# Nanobody variants against a gammaproteobacterial methylated-DNA–protein-cysteine methyltransferase

The target is methylated-DNA–protein-cysteine methyltransferase from Gammaproteobacteria.

Target sequence: MSNSSQHKEAIYLALMTIPAGKVVTYGELARLAGLPGAARLAGTLMAGLSENTALPWHRVINAQGRISLPENSPARNMQQTRLEAEGVIFERGKINLRIYSYNAEPTRSNTHKK

Starting nanobody (VHH), numbered sequentially along the chain: DVQLVESGGGLVQPGGSLRLSCAASGFIGSIEIMGWFRQAPGKEREFIGSIFTSSGSVFYAVSEKGRFTISRDNSKNTLYLQMNSLRPEDTAVYYCAAADLSLPRIGFDYWGQGTLVTVSS

The two are predicted to dock like this:
């Protein structure tokens, strides 16, 4: 079992816990997964997901409260549409993280036992 | 179609242990993540932990500080929840859930009917 495969799976497992109507930043997702400092990996993994996945990648945004995907891309539009359908409000392209951030406690032991 | 059936619930004294089982059947080859949830009376459903079926990698909710262990027997398609040092606040209906990550429906798609755990002081 490779470390990169374990890190991917940890991030996917953490992602599954984020409820509708809430968001996390890439850094918060990495911390939730037990991988503090792995925001770039979380971003790479989100960018690689199929649009038809059950993983709620649309609930992950950047630290400024914005969607990171390029303007006018179909994936950006899909992410915004999904978040709006879940009750998330954008104001000038920005999400108010004080309202919508998932308040998971990041001091979790995610060291896996098998 | 996937069916999940929990078992192993019951009445236990504080400090005791229980092992819950979740038998998965049907079209299970596409299931990538399984997990345990619980719902106490009058409360929202609470995530306990989950497992990636291919690797056995596990993820636990922060509140479950080492008292609960998730494991899976691949040969029997059975997910386990070992609960130790049980407390009255652990009283809840415990649910098994499963996700096929290739389905377009976000989150866990399949749920069992639940098994009741009662921890009486």
């Amino acid at each position: 079992m490779s470390n990169s495969s374990q890190h991917k799976e940890a991030i996917y497992l953490a992602l599954m816990t984020i409820p509708a109507g809430k968001v996390v930043t890439y850094g918060e997702l990495a911390r939730l997964a037990g991988l503090p400092g792995a925001a770039r990996l979380a971003g790479t993994l989100m960018a690689g997901l199929s649009e038809n996945t059950a993983l709620p990648w649309h609930r992950v945004i950047n630290a400024q409260g914005r969607i990171s995907l390029p303007e006018n891309s179909p994936a950006r539009n899909m992410q915004q549409t999904r978040l709006e359908a879940e009750g998330v409000i954008f104001e000038r392209g920005k999400i108010n993280l004080r309202i919508y951030s998932y308040n998971a406690e990041p001091t979790r032991s995610n060291t896996h036992k098998k | 179609d996937v069916q999940l059936v929990e078992s192993g619930g019951g009445l236990v004294q504080p400090g005791g242990s229980l092992r819950l089982s979740c038998a998965a059947s049907g079209f299970i080859g596409s299931i990538e993540i399984m997990g345990w949830f619980r719902q106490a009376p009058g409360k929202e459903r609470e995530f306990i932990g989950s497992i990636f079926t291919s690797s056995g990698s596990v993820f636990y909710a922060v509140s479950e500080k080492g008292r609960f262990t998730i494991s899976r027997d691949n040969s029997k398609n059975t997910l386990y929840l070992q609960m130790n040092s049980l407390r009255p606040e652990d009283t809840a209906v415990y649910y098994c859930a499963a996700a096929d990550l290739s389905l377009p429906r976000i989150g866990f798609d399949y749920w069992g009917q639940g098994t009741l755990v009662t921890v009486s002081s």

All structures and outcomes described here are computational predictions, and none has been confirmed by experiment.

## Round 1: I33→M

I33→M, in the binder's CDR1, is predicted to be severely damaging. The isoleucine rests against target L13, whereas the methionine variant cannot be placed on the target with confidence. A longer, more flexible chain may fit this helix surface poorly despite being hydrophobic.

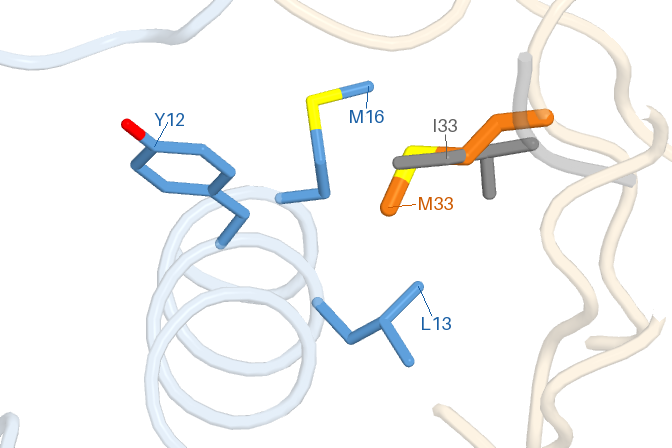
I33→M, with the old side chain in gray, the new one in orange, and target Y12, L13 and M16 in blue. Here and below, any dashes link polar atoms that lie close in one sampled model; the text follows the consensus of the predictions, so the two can differ.

## Round 2: I33→F

I33→F gives a large predicted loss relative to the starting design. No reliable complex emerges to show whether the ring can take over the contact with target L13. Together with methionine, it suggests that shape matters here more than hydrophobic bulk.

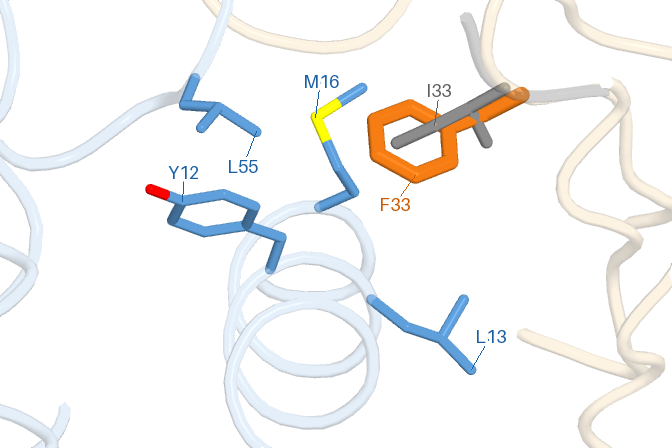
I33→F beside target Y12, L13, M16 and L55.

## Round 3: I106→T

With I106→T in CDR3, predicted binding is sharply reduced. The isoleucine lies against P56 and H58 in a target loop, and with threonine the binding mode becomes uncertain. Threonine keeps the β-branch but is smaller and more polar, so it probably covers these rings less well.

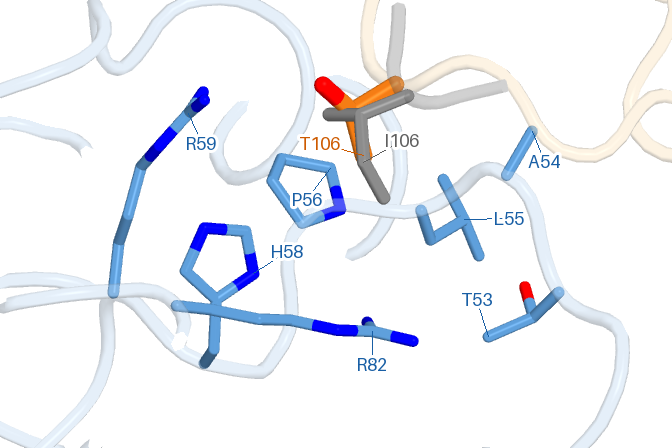
I106→T with target T53 to P56, H58, R59 and R82.

## Round 4: V58→T

V58→T, in CDR2, is predicted to be advantageous, and the variant becomes the current lead. Valine only grazes target L13 and N110, and threonine keeps just the faint contact with L13. A hydroxyl may suit the edge of the interface, but the contacts do not explain the gain.

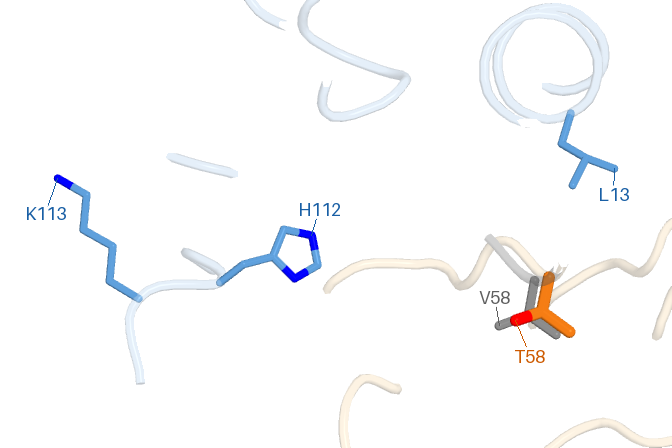
V58→T near target L13, H112 and K113.

## Round 5: F52→L

F52→L, also in CDR2, produces a large predicted loss against the current lead. The phenylalanine spans E9, Y12 and L13 on a target helix, while the leucine variant has no dependable placement. Leucine may lack the broad, flat face needed to reach all three.

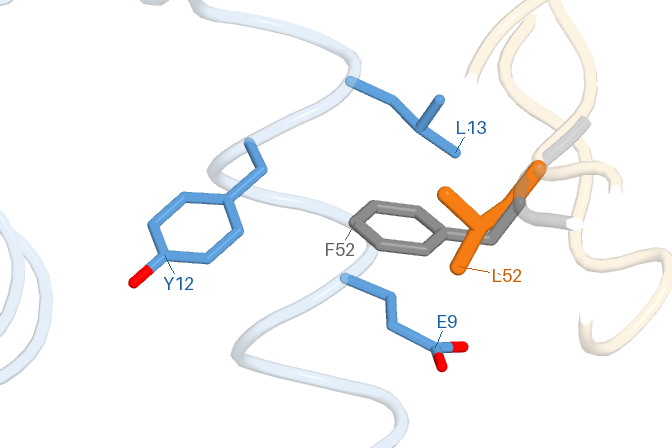
F52→L alongside target E9, Y12 and L13.

## Round 6: F52→I

F52→I is predicted to be strongly damaging. With the ring removed from target E9, Y12 and L13, the complex is again poorly defined. The losses with both aliphatic residues point to a need for aromatic size and shape.

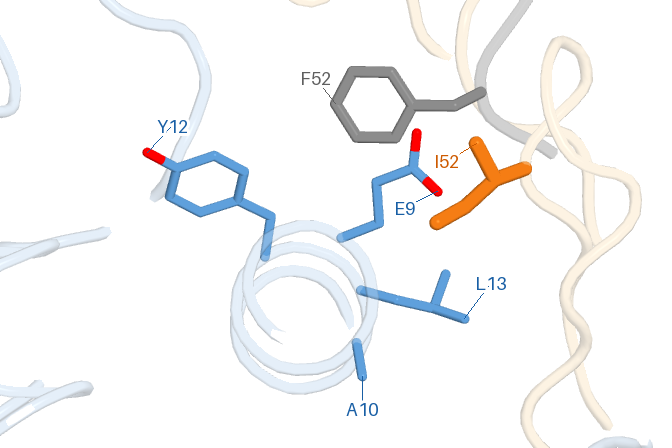
F52→I with target E9, A10, Y12 and L13.

## Round 7: G107→S

After G107→S in CDR3, predicted binding is greatly reduced. The glycine forms a backbone-to-backbone hydrogen bond with target A54, and the serine variant yields no trustworthy arrangement. Even a small side chain may hinder this close approach or disfavor the loop conformation that permits it.

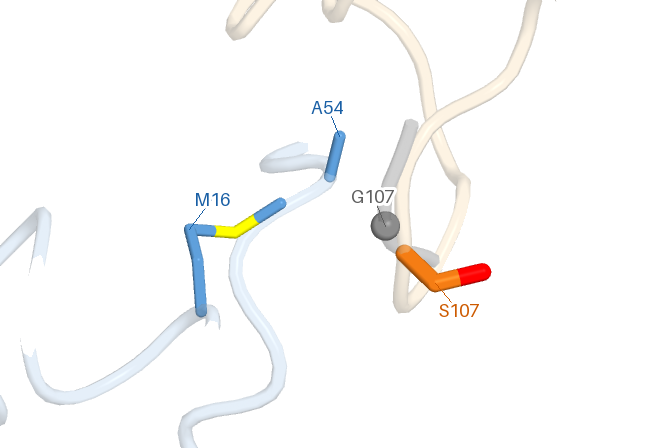
G107→S near target M16 and A54.

## Round 8: I33→V

I33→V brings a large predicted loss. Valine is just one carbon short of the isoleucine that meets target L13, yet the binder's position becomes uncertain. Since smaller, larger and unbranched replacements all fare badly, this site appears to require a close steric match.

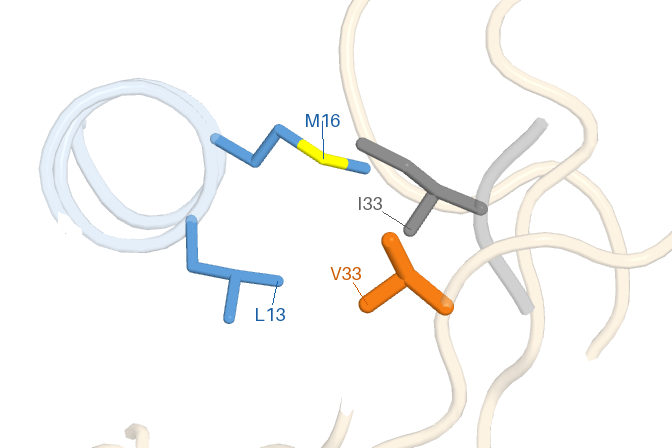
I33→V beside target L13 and M16.

## Round 9: L101→F

L101→F, in CDR3, is predicted to be highly damaging. The leucine side chain contacts target M16 and L55, while its backbone hydrogen-bonds to target T53 and A54. The phenylalanine variant cannot be reliably positioned, perhaps because a rigid ring fits poorly between helix and loop and displaces those bonds.

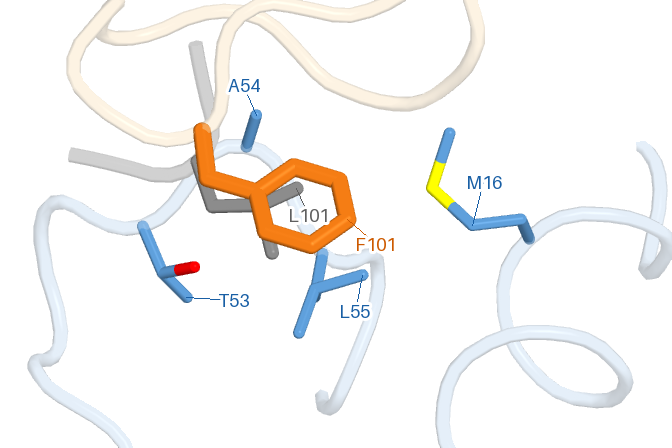
L101→F among target M16, T53, A54 and L55.

## Round 10: F108→Y

F108→Y, in CDR3, gives a predicted gain and joins V58→T in the current lead. Both rings sit against target M16, and the hydroxyl makes no evident new bond to the target. A polar tip may be better solvated, although the contacts leave the cause open.

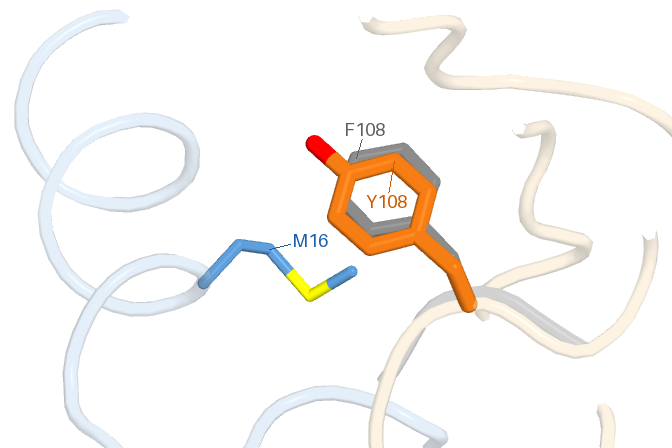
F108→Y next to target M16.

## Round 11: D109→Q

With D109→Q in CDR3, predicted binding is improved, and the mutation is carried forward. Aspartate has no consistent contact with the target, whereas glutamine brushes target A54 and the binder shifts its position. So light a contact seems insufficient by itself, and the loss of a negative charge or the repositioning may contribute.

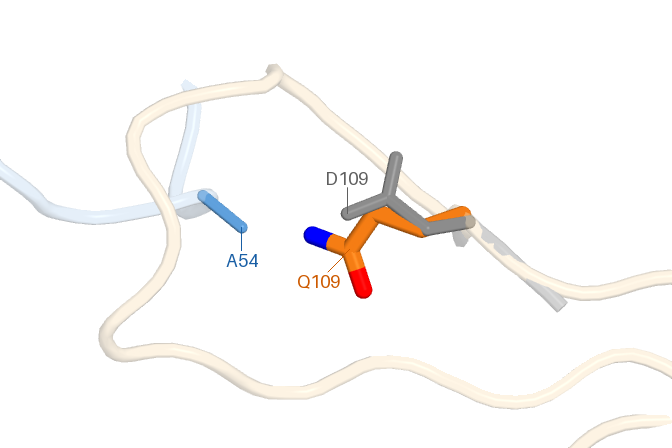
D109→Q near target A54.

## Round 12: F59→Y

F59→Y, in CDR2, is predicted to be tolerated, with no clear gain, and is not adopted. Tyrosine preserves the contacts with target L13, A14, T17 and L32 and adds a hydrogen bond to the backbone of that L32. The bond may only repay the cost of taking the hydroxyl out of water.

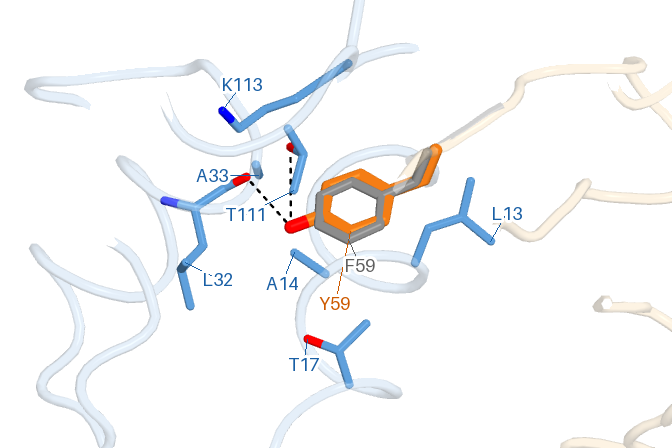
F59→Y with target residues including L13, A14, T17 and L32.

## Round 13: G107→L

G107→L causes a large predicted loss. Leucine contacts target M16, A54 and L55, but the glycine's backbone hydrogen bond to A54 disappears. Although binder I33 now reaches target M16, binder L101 loses that contact, and binder I106 separates from target A54 and P56. As with serine, a side chain here seems to disturb the seating of CDR3, which extra hydrophobic contact does not offset.

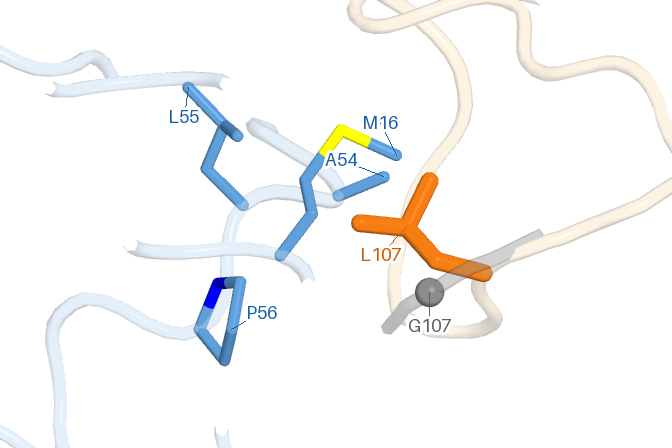
G107→L among target M16, A54, L55 and P56.

## Round 14: R105→Y

R105→Y, in CDR3, leaves predicted binding essentially unchanged, so the current lead keeps arginine. Either residue only skims target A54, and a new contact between binder S55 and target M1 brings no net benefit. The side chain at position 105 probably contributes little to the interface.

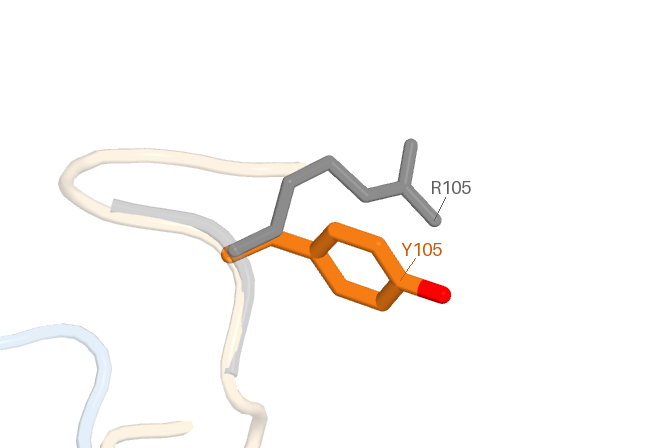
R105→Y, with no target residue close enough to be drawn.

## Round 15: F52→L

F52→L, now in a lead that also carries F108→Y + D109→Q, is again predicted to be severely damaging. Leucine keeps contact with target E9 and L13 but loses Y12. The binder shifts, and its S57 comes to rest against target E9. This supports the inference that the ring is needed to span all three helix residues.

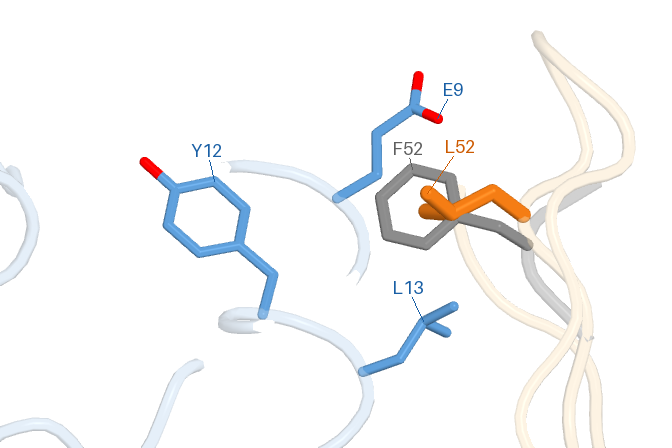
F52→L beside target E9, Y12 and L13.

## Round 16: F59→K

F59→K is predicted to be tolerated, about level with the current lead, and is not retained. Lysine still lies along target L13, A14 and T17, and trades packing against target L32 for a hydrogen bond to its backbone. Its aliphatic stem apparently replaces much of the ring's surface, so aromaticity seems dispensable here.

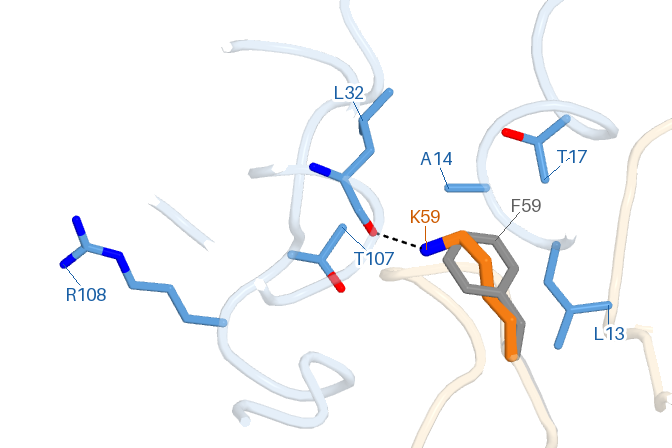
F59→K with target residues including L13, A14, T17 and L32.

## The best design and what the target favors

The best design carries V58→T + F108→Y + D109→Q, and its predicted binding is greatly improved over the start, with a confidently modelled interface.

Final sequence: DVQLVESGGGLVQPGGSLRLSCAASGFIGSIEIMGWFRQAPGKEREFIGSIFTSSGSTFYAVSEKGRFTISRDNSKNTLYLQMNSLRPEDTAVYYCAAADLSLPRIGYQYWGQGTLVTVSS

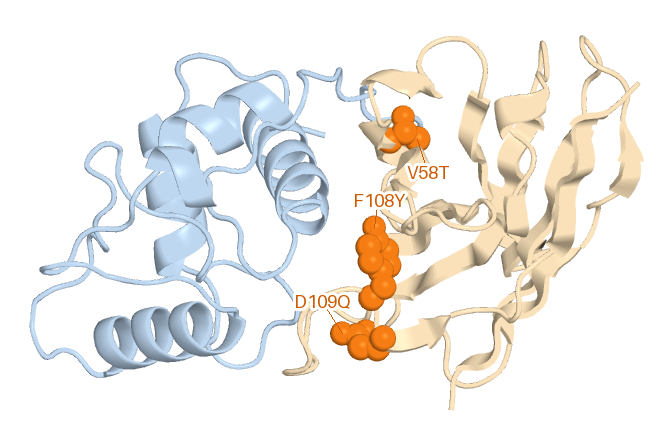
The whole final complex, with the target in pale blue, the binder in pale orange, and side chains that differ from the start as orange spheres.

The predictions favor a binder that fits a target helix and a neighboring loop together. On the helix, they favor isoleucine at binder position 33 against target L13, and the ring of binder F52 across target E9, Y12 and L13. Binder S55 and S57 hydrogen-bond to target E9 and binder F47 meets target T17, although these three are not varied. At the target loop, the preference is for branched aliphatic side chains at binder L101 and I106 and for glycine at 107, with the backbones of binder L101, L103 and G107 bonding to target A54.

The predicted gains come from neutral polar groups: threonine at binder position 58 and glutamine at 109, both at the margins, and tyrosine at 108 against target M16. Binder position 59 accepts phenylalanine, tyrosine or lysine, and 105 accepts arginine or tyrosine. The predictions argue against reshaping binder I33, replacing F52 with an aliphatic residue, enlarging L101, making I106 smaller and polar, or adding a side chain at G107.